# A nanobody against a PepSY domain protein

The target is a PepSY domain-containing protein from Alphaproteobacteria. Its site comprises a helix, a neighboring strand and nearby loops.

Target sequence: MRKFALITLIALASPALAEDVSMDSKLGNTMEEVQASLAAMGYEVRKAEMEDGKIEVYFVRDGKMGEVYVSPETGAVTKLELKG

Starting nanobody: QVQLQESGGGLVQPGGSLRLSCAASGSDFSSYFMGWYRQDPGKGRELVALISPSGNALYAGSVKGRFTISRDNAKNTVYLEMSSLKPEDTAVYYCNALRVLRGNNVESFWGQGTQVTVSS

Modelled complex:
Amino acid sequence: MRKFALITLIALASPALAEDVSMDSKLGNTMEEVQASLAAMGYEVRKAEMEDGKIEVYFVRDGKMGEVYVSPETGAVTKLELKG
Amino acid sequence: QVQLQESGGGLVQPGGSLRLSCAASGSDFSSYFMGWYRQDPGKGRELVALISPSGNALYAGSVKGRFTISRDNAKNTVYLEMSSLKPEDTAVYYCNALRVLRGNNVESFWGQGTQVTVSS
Repeated sequence: MRKFALITLIALASPALAEDVSMDSKLGNTMEEVQASLAAMGYEVRKAEMEDGKIEVYFVRDGKMGEVYVSPETGAVTKLELKG
Repeated sequence: QVQLQESGGGLVQPGGSLRLSCAASGSDFSSYFMGWYRQDPGKGRELVALISPSGNALYAGSVKGRFTISRDNAKNTVYLEMSSLKPEDTAVYYCNALRVLRGNNVESFWGQGTQVTVSS
């Protein structure tokens, strides 16, 4: 019986045309929406929390870590940091 | 657990239109984000469109303005309306159901895919 191993979205072997998150991204207005949008793009969400009124999400893709802040009012990325 | 069945693929001329459907069976359809992905031979699967439980949509840049995702929660069905089709839209299209769980885990289910071919 196969598990839902597709849950392991940690790395795409060959993301030739994958959408990259950027300062121009609009990811959603709730923590759930932002997490789902990042997961749909192939990012593994490591942590999500509200910080100073923003949705803050830590993520990994292809071994590279990052952090994004999203305004719950606009759904838009307000800060993006790539840490590795 | 959710099972997904795509339909509506086929052969179409450039500039043409197709409507893909994905029927979901199982429980709790209304709680899932529904997505369409596509895969070229020899390449990875890419996100085409995503629709939230409440109907908010997100599109890949390459299809924005040409494709529309929608859902009908009463029928447990998600659609992809494709217009102004180009040869580069040729791919197997997959339906996906996605839900975020506790602890930042993701539950994801896939359909079998439907072929879209845009002849040049």

All structures and binding outcomes here are computational estimates, and none has been measured. Numbering is sequential along each chain, not by an antibody scheme.

The target helix presents acidic E32 and E33, then small A36 and A40, while the strand runs through V45 to A48. Each step mutates the running best, initially the starting nanobody.

## The binding loops and the target helix

Step 1 changes V to W at position 106 and S to F at position 108, in CDR3. V106 grazes target A39, and S108 has no steady partner. The predicted effect is unfavorable for binding. No reliable pose emerges, so contacts cannot explain why.

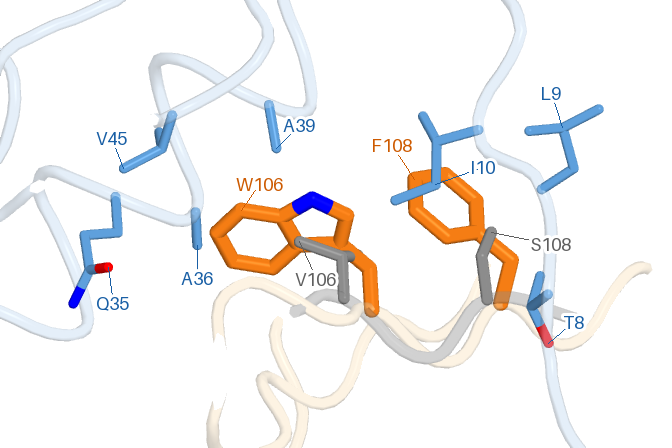
Positions 106 (V to W) and 108 (S to F) near target Q35, A36 and A39, with old side chains gray, new ones orange and target residues blue. Here and below, any dashes link polar atoms that lie close in one sampled model; the description keeps to bonds found in a majority of the models.

Step 2 changes F to M at position 33 in CDR1 and S to R at position 54 in CDR2. F33 rests against target E32, E33 and A36, while S54 just reaches target E33. The pair is predicted to destabilize the complex greatly. The pose is uncertain, but losing a flat ring against the helix may contribute.

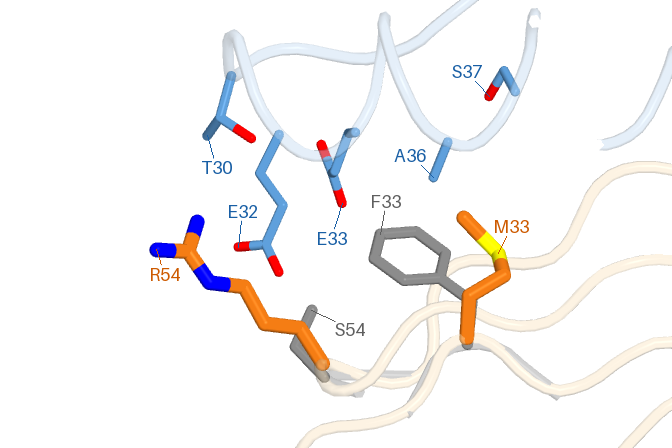
Positions 33 (F to M) and 54 (S to R), overlaid on the earlier pose near target E32, E33 and A36.

Step 3 changes S to A at position 52 in CDR2 and V to L at position 100 in CDR3. S52 skims target E33, and V100 lies against target Q35 and A36. With both mutations, predicted binding goes up sharply, and this becomes the running best.

A52 now sits against target E33, and L100 extends its reach to target E32. Binder L50 picks up target S37, while binder S54 and N56 gain hydrogen bonds to target E33 and N29, respectively. Leucine probably covers more helix, and removing a hydroxyl may let CDR2 settle closer, though neither mutation is tested alone.

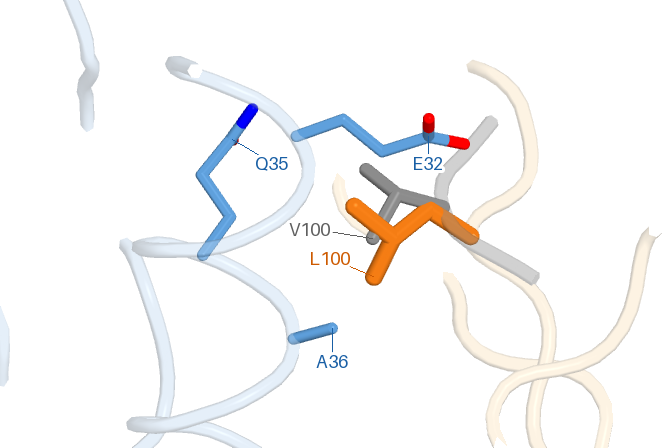
V to L at position 100, beside target E32, Q35 and A36.

## The rim of the site

Step 4 changes S to N at position 54 and N to E at position 104 in CDR3. S54 hydrogen-bonds to target E33, and N104 to the backbone of target R46. The modelled effect is strongly unfavorable. Both bonds disappear, although E104 still touches R46, and binder A52 and N56 each lose a contact. Glutamate cannot donate a hydrogen bond as asparagine does, which may matter here.

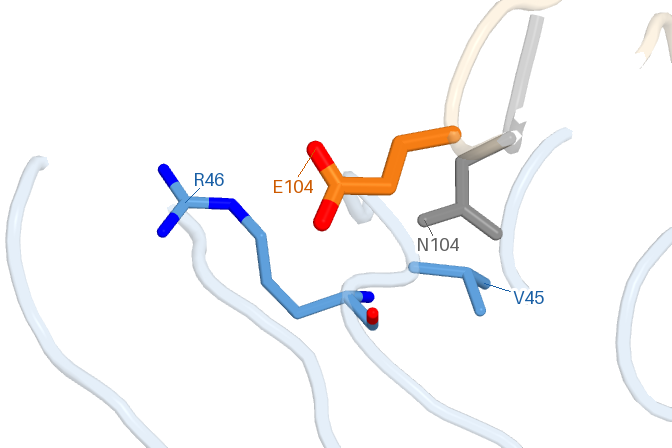
N to E at position 104, beside target V45 and R46.

Step 5 changes L to V at position 58 in CDR2 and L to N at position 100. L58 touches target L27, while L100 spans target E32, Q35 and A36. The computed outcome is a much less stable complex. No dependable pose results, but both mutations remove nonpolar surface, a plausible cost.

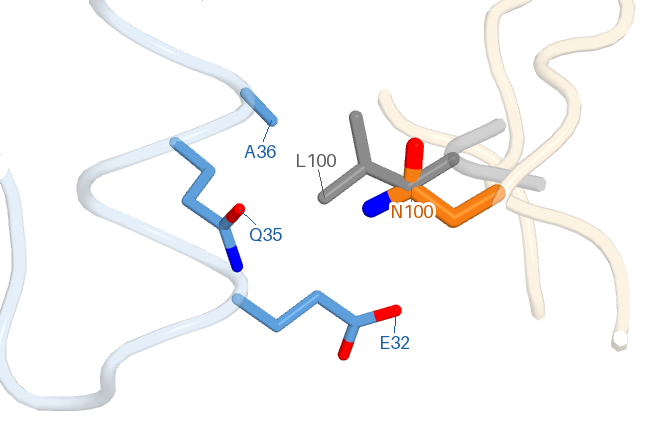
L to N at position 100, overlaid on the earlier pose near target E32, Q35 and A36.

Step 6 replaces the same leucines, with the same partners: L to Y at position 58 and L to S at position 100. Expected binding goes down steeply. The placement is unresolved; serine may be too short to cover the helix, or tyrosine too bulky for the rim.

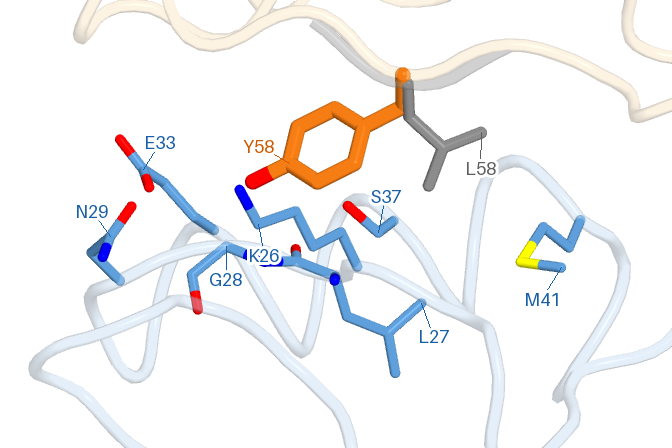
L to Y at position 58, overlaid on the earlier pose near target L27, S37 and M41.

## The helix face around target A36

Step 7 changes F to Y at position 33 and L to I at position 50 in CDR2. F33 covers target E32, E33 and A36, and L50 meets target S37 and A40. The predicted effect is highly unfavorable. Without a trustworthy pose, an added hydroxyl near the glutamates and altered branching against the helix both remain possible causes.

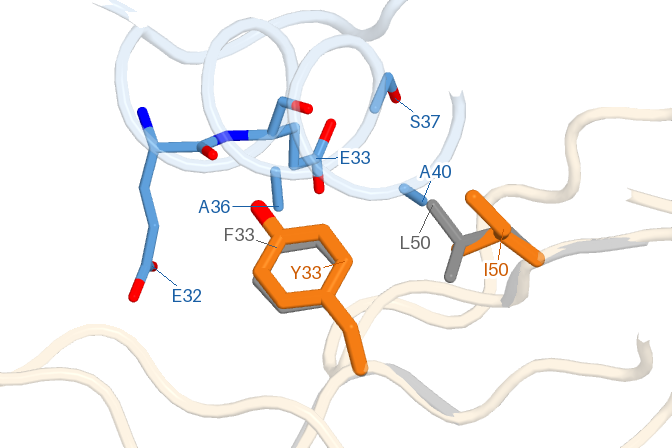
Positions 33 (F to Y) and 50 (L to I), overlaid on the earlier pose near target E33, A36 and A40.

Step 8 changes only L to T at position 100, where leucine contacts target E32, Q35 and A36. This greatly destabilizes the modelled complex. Of those partners, threonine keeps only A36. The position appears to need nonpolar reach, consistent with the asparagine and serine variants.

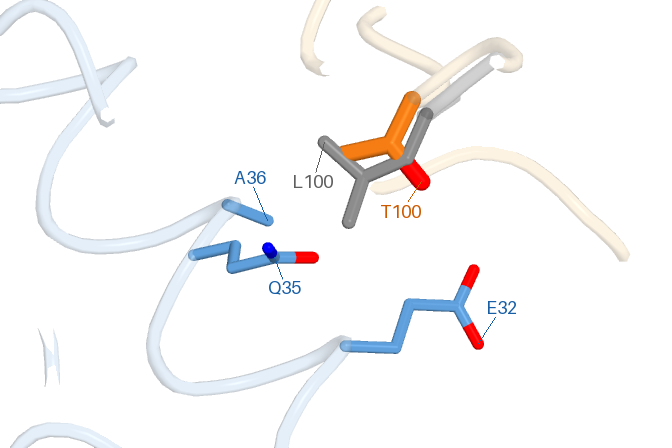
L to T at position 100, beside target E32, Q35 and A36.

Step 9 changes L to A at position 98 and V to G at position 106, both in CDR3. L98 lies over target A36 and A40, while V106 brushes target A39. Predicted binding falls a long way. No clear pose is found, but small target alanines probably need larger partners to fill the space above them.

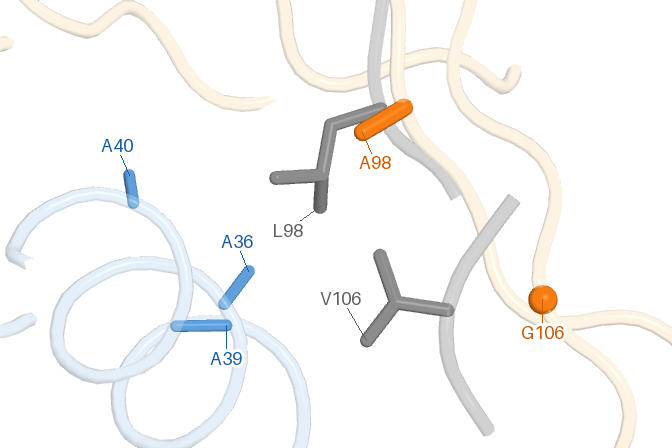
Positions 98 (L to A) and 106 (V to G), overlaid on the earlier pose near target A36, A39 and A40.

Step 10 changes S to D at position 54 and L to S at position 100. S54 bonds to target E33, and L100 covers target E32, Q35 and A36. The computed effect is very unfavorable. The pose is undetermined, though repulsion between aspartate and target E33 could compound the loss of leucine.

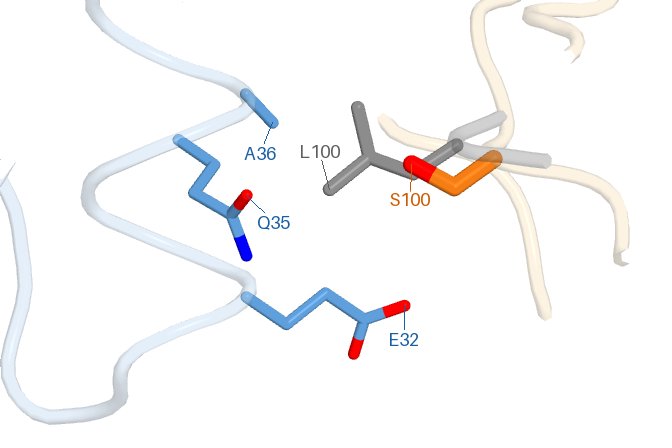
L to S at position 100, overlaid on the earlier pose near target E32, Q35 and A36.

## The strand and the adjoining helix

Step 11 changes F to W at position 33 and N to I at position 104. F33 contacts target E32, E33 and A36, and N104 bonds to the backbone of target R46. The outcome is a large predicted destabilization. W33 keeps the same partners, but the pose shifts and binder A52, N56 and L98 lose contacts. I104 touches target V45 and R46 without a hydrogen bond. Either the larger ring or the missing bond could be responsible.

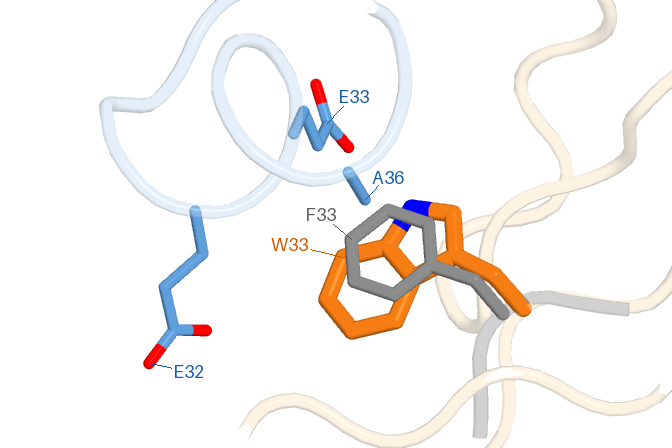
F to W at position 33, beside target E32, E33 and A36.

Step 12 changes only N to G at position 104, the hydrogen-bond partner of target R46. Modelled binding drops sharply. Glycine makes no lasting contact, which suggests that a side chain here anchors CDR3 to the strand.

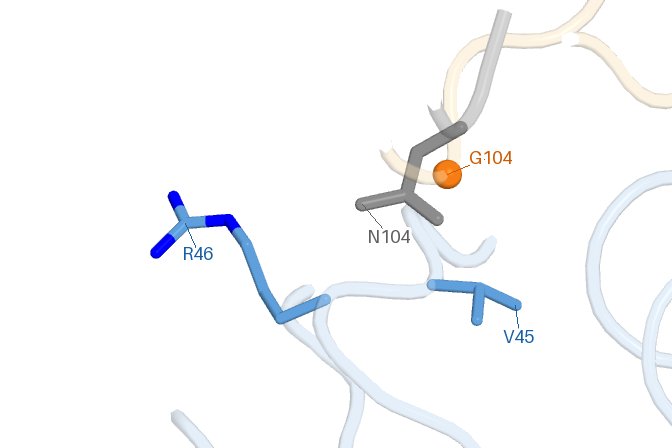
N to G at position 104, beside target V45 and R46.

Step 13 changes L to H at position 50, where leucine meets target S37 and A40. The predicted effect is favorable, and the variant becomes the running best. H50 lies against target A36 and A40 in a shifted pose. Binder E46 gains target L17 and binder L58 gains target S37, while binder L98 loses target A40. The flat imidazole may suit the shallow surface formed by the two alanines.

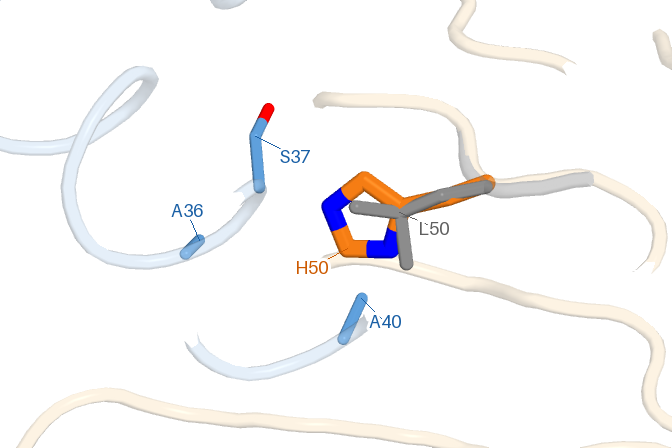
L to H at position 50, beside target A36, S37 and A40.

Step 14 changes N to Y at position 104 and V to W at position 106. N104 touches target V45 and bonds to the backbone of target R46, while V106 grazes target F4 and A39. The pair leaves predicted stability about unchanged and is not carried forward.

Y104 lies along target V45 to A48 and hydrogen-bonds to the A48 backbone. W106 covers target E32, Q35, A36 and A39, but the pose shifts and binder L100 loses target E32 and A36. Tryptophan may compete with leucine for the same surface, offsetting any gain.

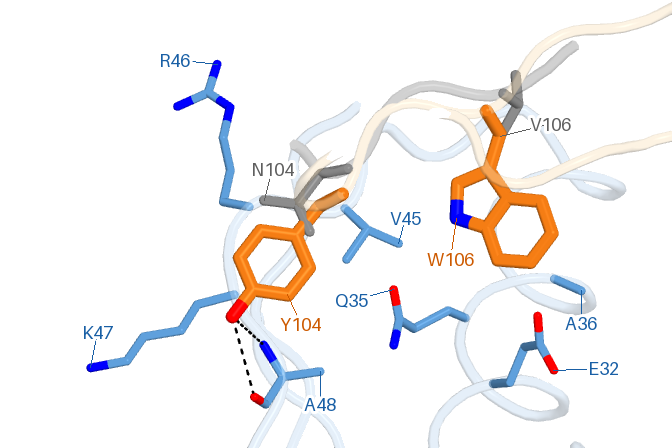
Positions 104 (N to Y) and 106 (V to W), beside target E32, Q35, A36 and V45 to A48.

Step 15 changes A to T at position 57 in CDR2 and N to Y at position 104. A57 has no steady partner, and N104 engages target V45 and R46. Predicted binding goes up, and both mutations enter the running best.

Y104 contacts target Q35 and V45 to A48, again bonding to the A48 backbone. Its ring bridges helix and strand while retaining a polar anchor. T57 makes no steady contact, so tyrosine is the likelier contributor, although an indirect effect of threonine cannot be excluded.

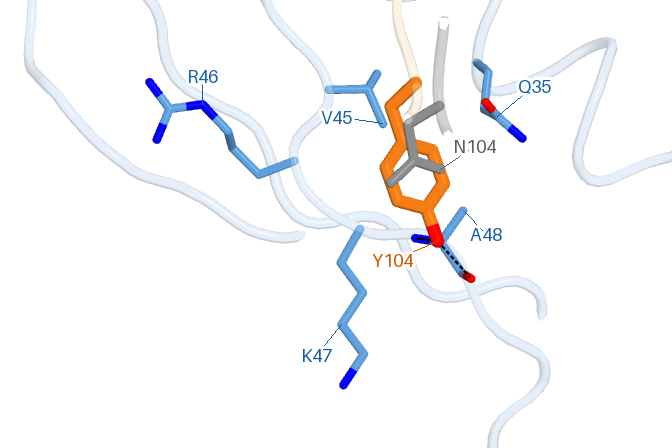
N to Y at position 104, beside target Q35 and V45 to A48.

Step 16 changes S to L at position 54 and Y to G at position 104. S54 bonds to target E33, and Y104 spans target Q35 and the strand. The expected effect is strongly unfavorable. L54 scarcely reaches E33, and G104 has no stable contact. Binder L100 loses target A36, though binder F33 gains target E32. Removing hydrogen bonds at both sides of the site probably accounts for much of the decline.

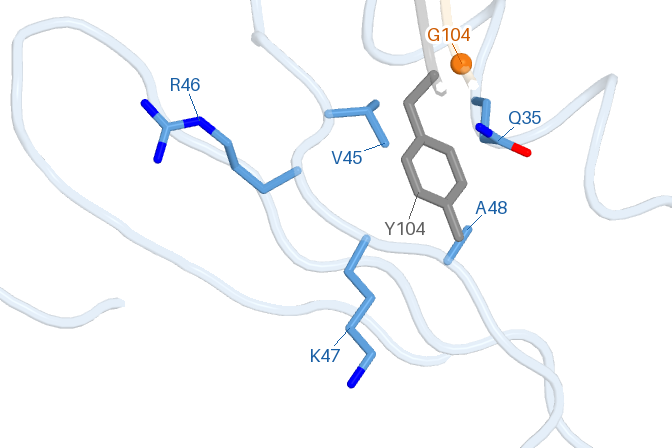
Y to G at position 104, beside target Q35 and V45 to A48.

## The whole interface

The best design overall comes from step 15 and is predicted to bind far better than the start, with a confidently modelled interface. Its new residues are H50, A52, T57, L100 and Y104.

Final nanobody: QVQLQESGGGLVQPGGSLRLSCAASGSDFSSYFMGWYRQDPGKGRELVAHIAPSGNTLYAGSVKGRFTISRDNAKNTVYLEMSSLKPEDTAVYYCNALRLLRGYNVESFWGQGTQVTVSS

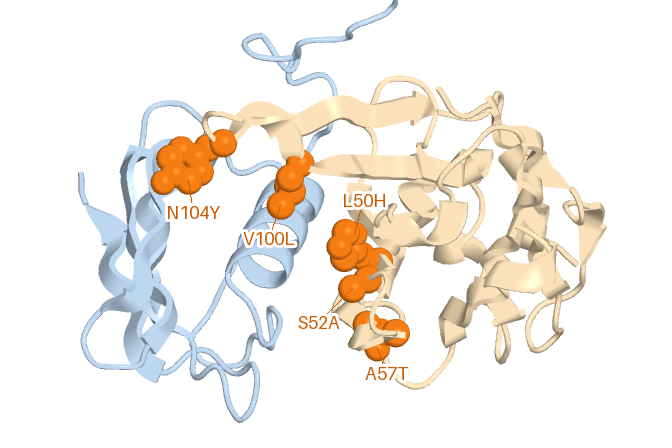
The final complex, with the target pale blue, the binder pale orange and side chains that differ from the start as orange spheres.

The predictions favor a binder that covers the target helix closely. Binder F33 and H50 supply flat rings, L98 and L100 supply nonpolar reach, and small A52 fits beside target E33. Binder L47 and L58 extend the coverage to target M41.

Around this core they favor hydrogen bonds: binder S54 to target E33, binder N56 to target N29 and E33, and a residue at position 104 that bonds to the strand backbone, tyrosine in the best design. Framework Y37 and G61 bond to target A40 and E19, respectively, but are never varied.

The clearest things to avoid, on these predictions, are a short polar residue at position 100 and glycine at 104. Paired mutations also argue, less directly, against replacing binder F33, S54, L58 or L98, and show no net benefit from tryptophan at 106.